The starting design was a nanobody modelled against the ribonuclease P protein component of a Flavobacteriales bacterium, with its third binding loop, CDR3, lying along one of the target's strands. Every structure and every effect on binding described here was computed rather than measured.

Target sequence: MATFRKHEHLCRRLLIQEVFTTGRAVHDHPFKLVGKKLALPTVAPAQVAFSVPKRGMKRAVDRNRIKRLMREAYRQNKPNLYERLGTEGLQYAWLLIYQGKAGITYSEVEQKISRSLDRWMKEHG

Starting nanobody: QVQLQESGGGLVQPGGSLRLSCAASGYTSSRTVDNWVRQAPGEGREWVSGIELKSGRTYYADSVKGRFTIARDNVKNTLYLLMDSLKSDDTAVYYCARVVQEAGTIFIQIYWGQGTQVTVSS

In silico complex, binder last:
């Protein structure tokens, strides 16, 4: 059973700030994935944070649904992702940004998140 | 409904000083950080400085430490960057950016201004 525990959460504001300002990006509409190799304050191979901008999706119920889908999709992808990480003790921080409409399905979210992480690792990992 | 608008850019000689302003209104949280980020022609974005709105704690990139000072006037809702001892390497478009972390979560919002040009040349 895949998990997503506190030590895997990108919650430190300096780390979030470093990723958002100097991180490397891949784009796979409706997602933008920004990430950086950097030391983390935990033993986790990676930490992630999510953004569903209010500008593109004004109703909170819609944003909360997308947030739940993104969190679940990341949690399910994590075992495969972790098999690719940590070969040289490197750690990663990611910010996953949704830029689409409210009607996306879980299957689409899961596919695009998986693909975005794979592509980011190939291009910048 | 966060709105960010930079001003105060211009042409200045090496060794000179300049003060940037960012009118920064709208939503904040206890974990909000307001930032200056710059982008030189043909280069990627470089984070310059940040200030935590609640604590007032400040942070600087190594490239600007000792020369730049970030400040915020909470009454006027204005973010400042005081730039001293300017060098040609400081030539860039300077953006203010607000990063809002929702309380106790892994969810954030990022807002950007439109930028103001700073040019350091003789």
């Amino acid at each position: 059973m895949a998990t997503f525990r506190k030590h895997e959460h990108l919650c430190r504001r300096l780390l979030i700030q470093e990723v958002f300002t100097t991180g490397r990006a891949v784009h796979d509409h409706p997602f933008k994935l920004v990430g950086k190799k950097l030391a983390l304050p935990t033993v986790a191979p990676a930490q992630v944070a999510f953004s569903v901008p209010k500008r593109g999706m004004k109703r909170a119920v819609d944003r909360n649904r997308i947030k739940r889908l993104m969190r679940e999709a990341y949690r399910q992808n994590k075992p495969n992702l972790y098999e690719r990480l940590g070969t040289e003790g490197l750690q990663y921080a990611w910010l996953l940004i949704y830029q689409g409409k409210a009607g996306i399905t879980y299957s689409e979210v899961e596919q695009k998140i998986s693909r975005s992480l794979d592509r980011w690792m190939k291009e910048h990992g | 409904q966060v709105q960010l608008q930079e001003s105060g850019g211009g042409l200045v000689q090496p060794g000179g000083s300049l003060r940037l302003s960012c009118a920064a209104s709208g939503y904040t949280s206890s974990r909000t950080v307001d930032n200056w980020v710059r982008q030189a022609p043909g280069e990627g974005r470089e984070w310059v400085s940040g200030i935590e709105l609640k604590s007032g704690r400040t942070y600087y990139a190594d490239s600007v430490k000792g020369r730049f000072t970030i400040a915020r006037d909470n009454v006027k809702n204005t973010l400042y960057l005081l730039m001293d001892s300017l060098k040609s390497d400081d030539t860039a478009v300077y953006y203010c950016a607000r990063v809002v972390q929702e309380a106790g979560t892994i969810f954030i919002q990022i807002y950007w201004g439109q930028g103001t040009q700073v040019t350091v040349s003789s």

Residues are numbered sequentially along each chain, without an antibody numbering scheme. In the starting pose, binder I106 and I108 made backbone hydrogen bonds with F50 on that target strand. Binder A97, V99, I110 and W112 gathered around F20 on a target helix, while CDR1, CDR2 and the framework met the target's R13, L14, Q17 and T21. Each design below added one mutation to the parent, meaning the best design up to that point, and was compared with it.

The first design changed V to Y at position 99, where the valine had rested against target F20. The mutation was computed to be strongly unfavorable, and the parent was kept. No reliable pose emerged, so new contacts could not be read. Tyrosine is much larger than valine and probably did not fit against the helix.

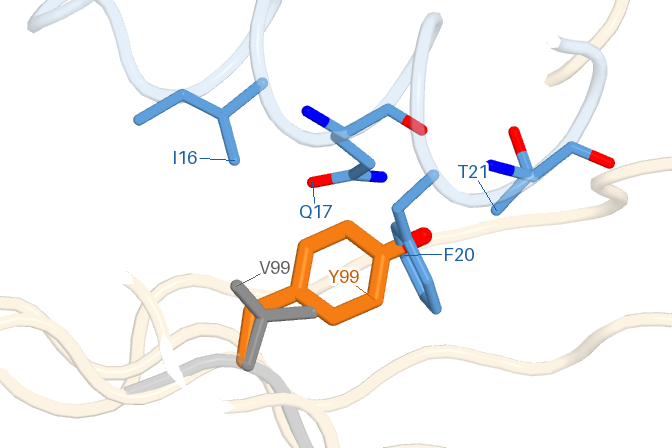
V to Y at position 99, with the old side chain in gray, the new one in orange, and target I16, Q17, F20 and T21 in blue. Throughout, dashed lines are the polar contacts of just the one model drawn; the discussion ignores those that don't recur across predictions.

In CDR1, N to V at position 35 replaced an asparagine that hydrogen-bonded to target Q17. This was computed to be unfavorable, and the asparagine stayed. The variant's placement was uncertain, but a valine side chain can neither donate nor accept a hydrogen bond, so losing the link to the glutamine is a plausible cause.

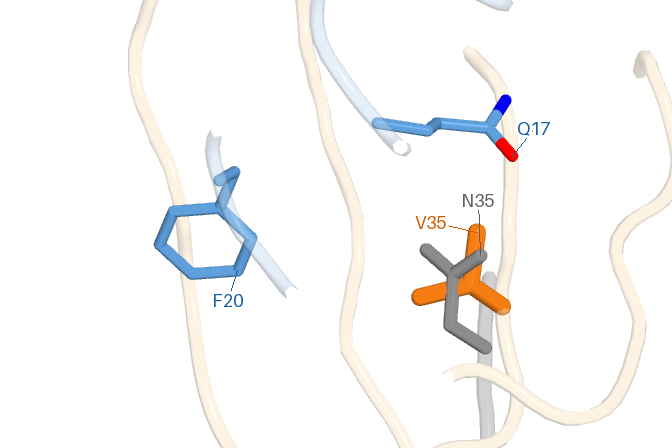
N to V at position 35, beside target Q17 and F20.

Next came I to T at position 110, another of the CDR3 residues touching target F20. It was computed to be highly unfavorable and was dropped. The complex could not be modelled with confidence. Threonine branches as isoleucine does but is shorter and carries a hydroxyl, which likely made it a poorer partner for the aromatic ring.

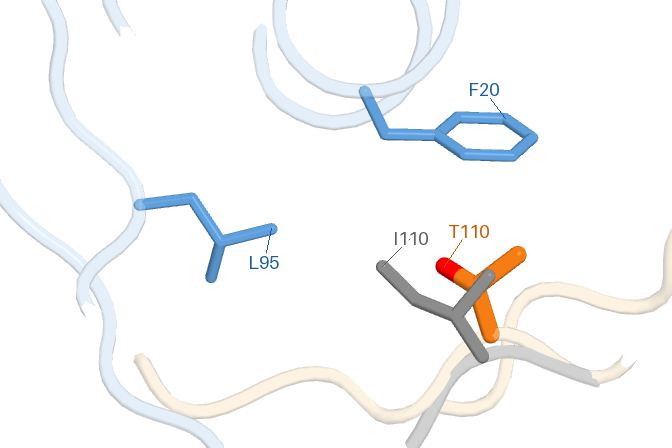
I to T at position 110, with target F20 and L95.

The mutation T to S at position 105 removed a methyl group from a CDR3 residue that only grazed target C11. It was computed to be favorable, and this design became the parent. The serine lightly brushed target L10 and C11. Elsewhere, binder V33 shifted from target R13 to Q17, and binder E52 and Y59 lost their packing against target R13 and L14, respectively. These changes offer no clear explanation for the gain.

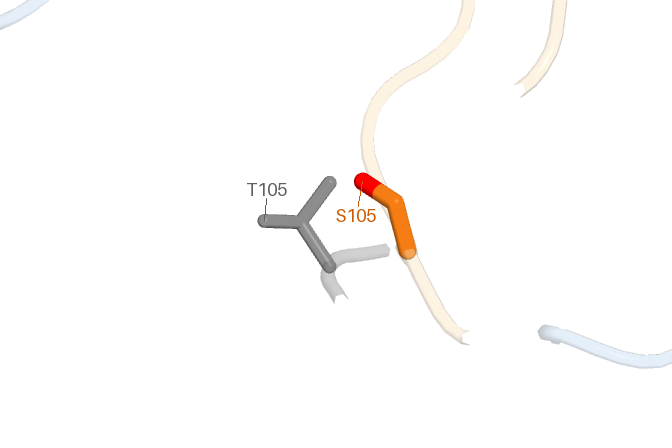
T to S at position 105, with no target residue near enough to be drawn.

On the new parent, I to F at position 106 altered a residue that nestled among target F4, H9 and F50 and paired with the backbone of F50. The result was computed to be very unfavorable, so isoleucine was retained. There was no dependable pose to inspect. An aromatic ring can look attractive among other rings, but this one may have been too broad and rigid for the space.

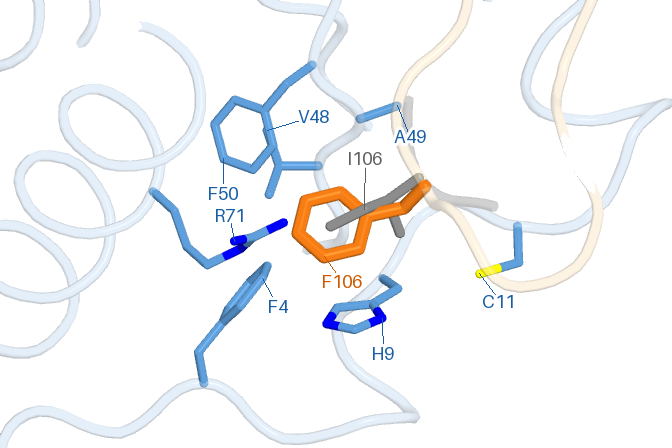
I to F at position 106, among target residues including F4, H9, F50 and R71.

At the same site, I to G at position 106 took away the side chain that touched target F4, H9 and F50. Computed to be strongly unfavorable, this design was also set aside, and it had no well-defined pose. Glycine can still form backbone hydrogen bonds, but it fills no space and loosens the chain. Together, the two substitutions suggest that the site suited a nonpolar side chain of about isoleucine's size and shape.

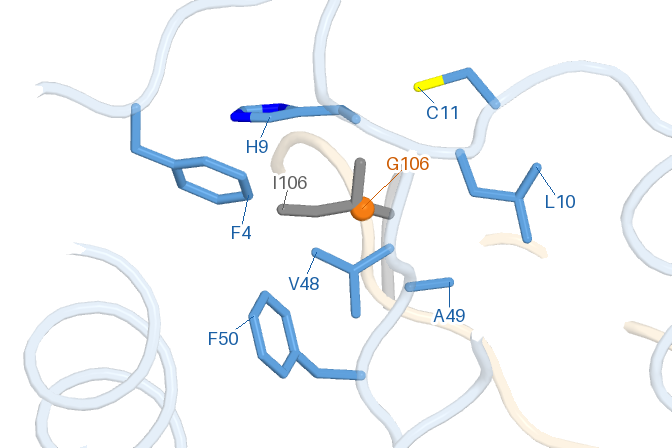
I to G at position 106, with nearby target residues including F4, H9 and F50.

Another design made G to S at position 104, where the glycine had only a glancing contact with target C11. The effect was computed to be roughly neutral, and the parent stood. The serine found no lasting partner, although binder V33, Y59 and A97 picked up contacts with target R13, L14 and F20, respectively. Extra contacts in a model evidently need not mean better predicted binding.

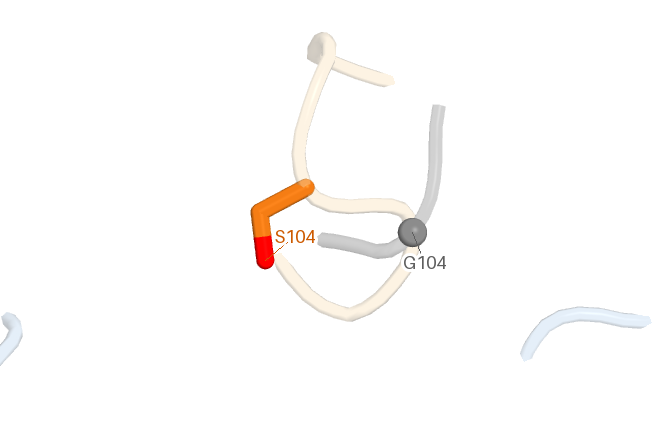
G to S at position 104, with no target residue within drawing range.

With F to R at position 107, a positive charge replaced a ring that lay against target F50 and K67. This was computed to be unfavorable by a wide margin and was not adopted. No trustworthy arrangement of the two proteins was found. The likely costs were the loss of aromatic packing and repulsion between the arginine and the target's lysine.

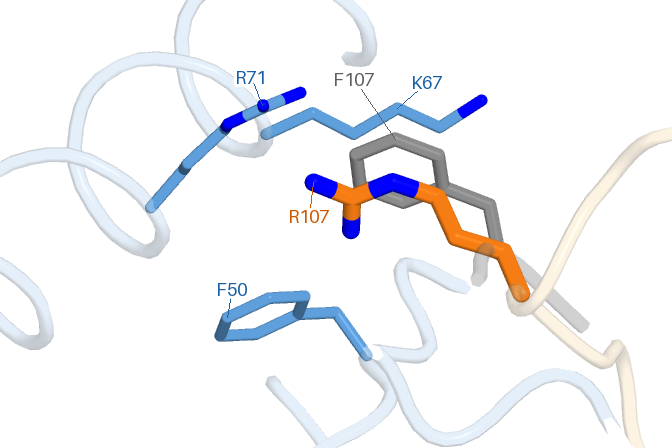
F to R at position 107, near target F50, K67 and R71.

The following design carried I to K at position 110, whose isoleucine touched target F20 and I97 in this parent. The mutation was computed to be severely unfavorable, leaving the parent unchanged and the variant's pose unresolved. Burying a charge beside nonpolar residues means stripping away its water with little in return. As with threonine, the simplest inference is that this position needed a hydrophobic side chain.

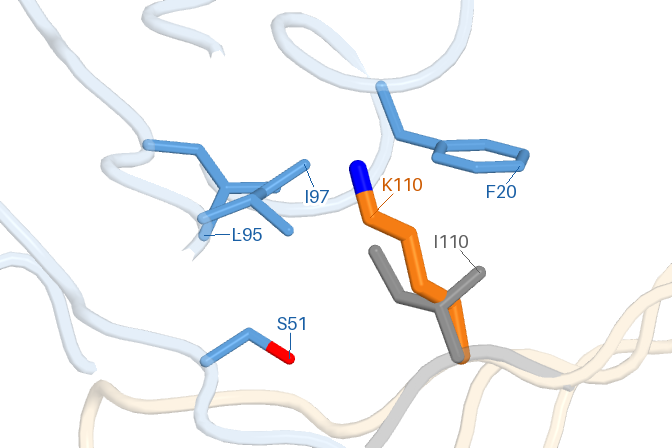
I to K at position 110, with target F20, S51, L95 and I97.

In CDR2, T to P at position 58 changed a residue that had no consistent contact with the target. This one was computed to be favorable, and P58 was carried forward alongside S105. The proline made no consistent contact either, so the interface does not account for the result. Proline restricts backbone motion and might have steadied this part of the nanobody.

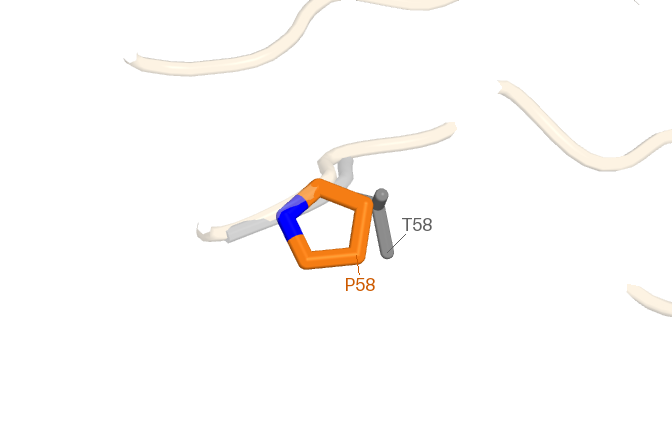
T to P at position 58, with no target residue close enough to show.

Back in CDR3, Q to W at position 109 replaced a glutamine that hydrogen-bonded to the backbone of target V52 and K54 and leaned on target P53. The design was computed to be highly unfavorable and was discarded. It could not be placed reliably on the target. Glutamine's slim amide can both donate and accept hydrogen bonds, and a bulky indole probably could not meet the target loop in the same way.

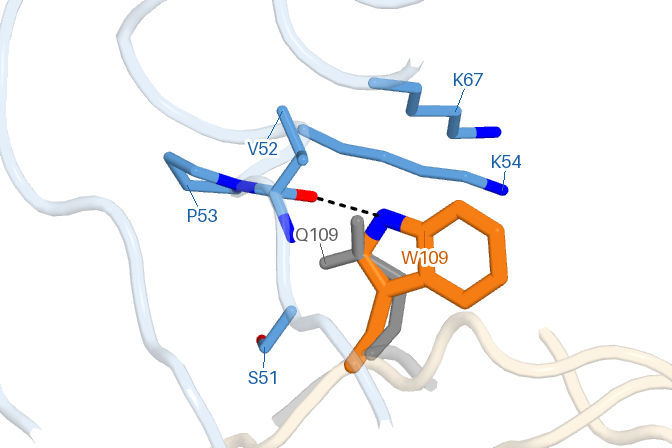
Q to W at position 109, alongside target S51, V52, P53, K54 and K67.

The mutation A to D at position 103 put a negative charge in CDR3, at an alanine with no stable target contact. It was computed to be strongly favorable, and D103 joined P58 and S105 in the parent. The aspartate had no stable partner of its own, but contacts changed elsewhere. Binder Y27 now met target K54, binder R45 met target T21, and binder V33 moved from target Q17 back to R13. Target R13 also lost its packing with binder R31 and its salt bridge with binder E52. No direct contact of the aspartate explains the gain, though longer-range attraction to a target rich in lysine and arginine is one possibility.

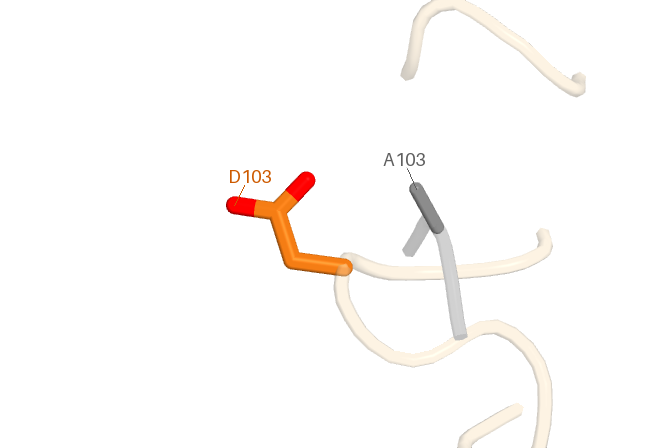
A to D at position 103, with no target residue near enough to appear.

From that parent came I to N at position 108. The isoleucine sat against target I16 and L95, while its backbone hydrogen-bonded to target F50 and S51. The exchange was computed to be very unfavorable and went no further. Although no credible pose was available, a polar amide would probably be poorly satisfied between those two hydrocarbon side chains.

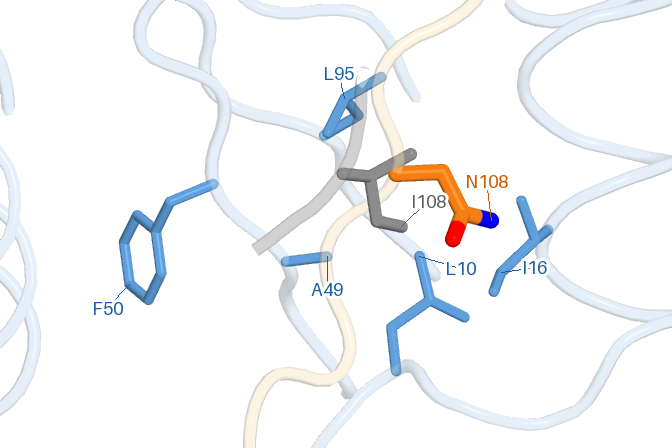
I to N at position 108, among target L10, I16, A49, F50 and L95.

The mutation F to R at position 107 was then repeated with P58 and D103 present, the phenylalanine still touching target F50 and K67. Once more it was computed to be strongly unfavorable, gave no settled pose and was left behind. Seeing this in two parents strengthens the inference that the site preferred a nonpolar ring to a positive charge.

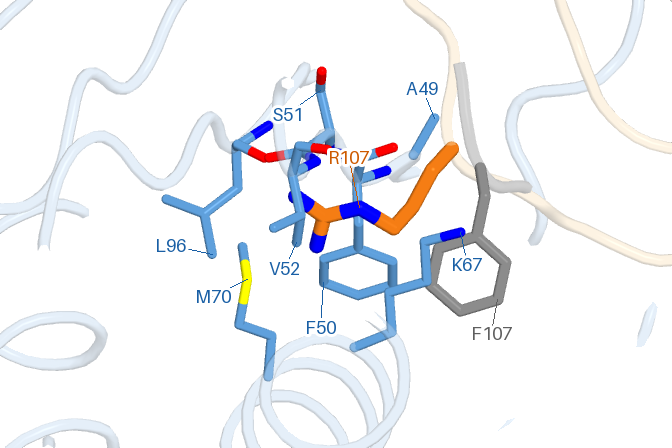
F to R at position 107, with target residues including F50, V52, K67 and M70.

A further design used I to Y at position 108, placing an aromatic ring where isoleucine had contacted target I16 and L95. This was computed to be heavily unfavorable, and the isoleucine remained. The binding geometry was uncertain, but tyrosine may have crowded the site and disturbed the neighboring backbone pairing. Both replacements here added polarity and changed the shape, which points to a need for a closely fitting aliphatic side chain.

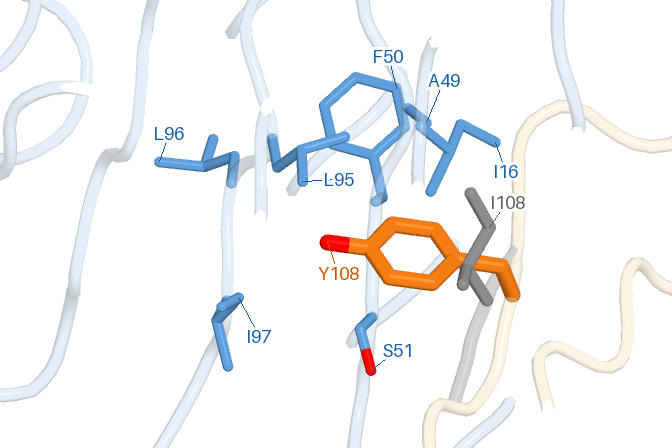
I to Y at position 108, near target residues including I16, F50, L95 and I97.

In the design with Q to F at position 109, the residue replaced had hydrogen-bonded to the backbone of target V52 and touched target P53. The outcome was computed to be sharply unfavorable, so glutamine was kept. No new contacts could be assigned with confidence. Phenylalanine, like tryptophan, is bulky and lacks the amide, and any packing against the target's proline apparently could not compensate.

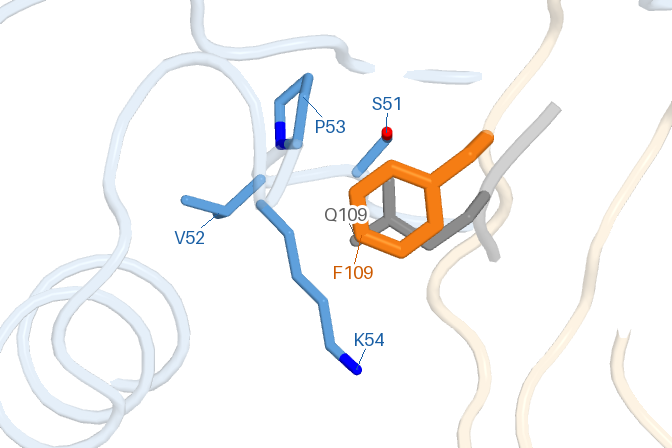
Q to F at position 109, beside target S51, V52, P53 and K54.

The mutation E to Y at position 102 exchanged a glutamate that formed a salt bridge with target K67. It was computed to be strongly unfavorable, and the parent held. The variant had no convincing pose. Losing the charge pair is the likely reason, which would fit the benefit of adding an acid at the adjacent position, although tyrosine's bulk may also have mattered.

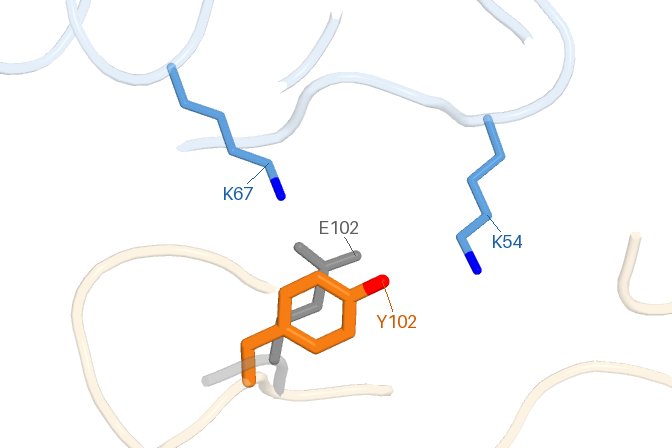
E to Y at position 102, with target K54 and K67.

The best design overall combined T to P at position 58, A to D at position 103 and T to S at position 105. It was computed to be far more favorable than the start, and its interface was predicted with confidence.

Final nanobody: QVQLQESGGGLVQPGGSLRLSCAASGYTSSRTVDNWVRQAPGEGREWVSGIELKSGRPYYADSVKGRFTIARDNVKNTLYLLMDSLKSDDTAVYYCARVVQEDGSIFIQIYWGQGTQVTVSS

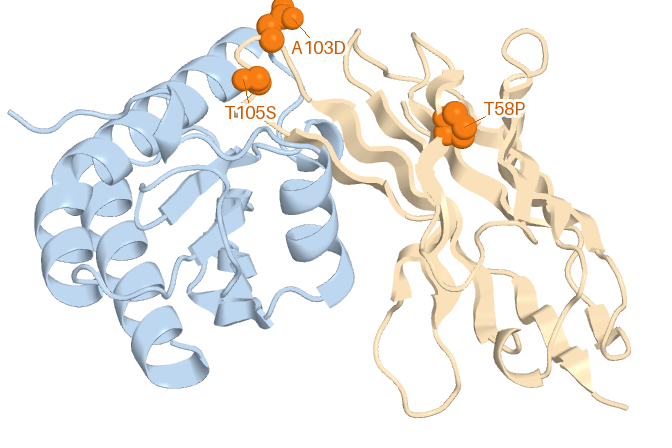
The whole final complex, with the target in pale blue, the binder in pale orange and the side chains that differ from the start as orange spheres.

For this target, the predictions favor a CDR3 that pairs its backbone with the strand at target F50 and covers the surrounding surface with well-fitted nonpolar side chains. That means isoleucine at binder position 106 against target F4, H9 and F50, phenylalanine at 107 against target F50 and K67, and isoleucine at 108 against target I16 and L95. Around target F20, they favor a compact valine at binder position 99 and a hydrophobic isoleucine at 110.

Among polar residues, they favor binder Q109 for its hydrogen bond to the backbone of target V52, and binder E102 opposite target K67. Asparagine was also preferred to valine at binder position 35, although in the final model it lay against target F20 and no longer bonded to target Q17.

The changes to avoid are aromatic replacements at binder positions 99, 102, 106, 108 and 109, removal of the side chain at 106, and polar or positively charged residues in the hydrophobic sites. The gains in predicted binding all came from positions with little or no direct contact, the largest from an added acid in CDR3. The predictions therefore favor preserving the fitted core and varying the residues around it.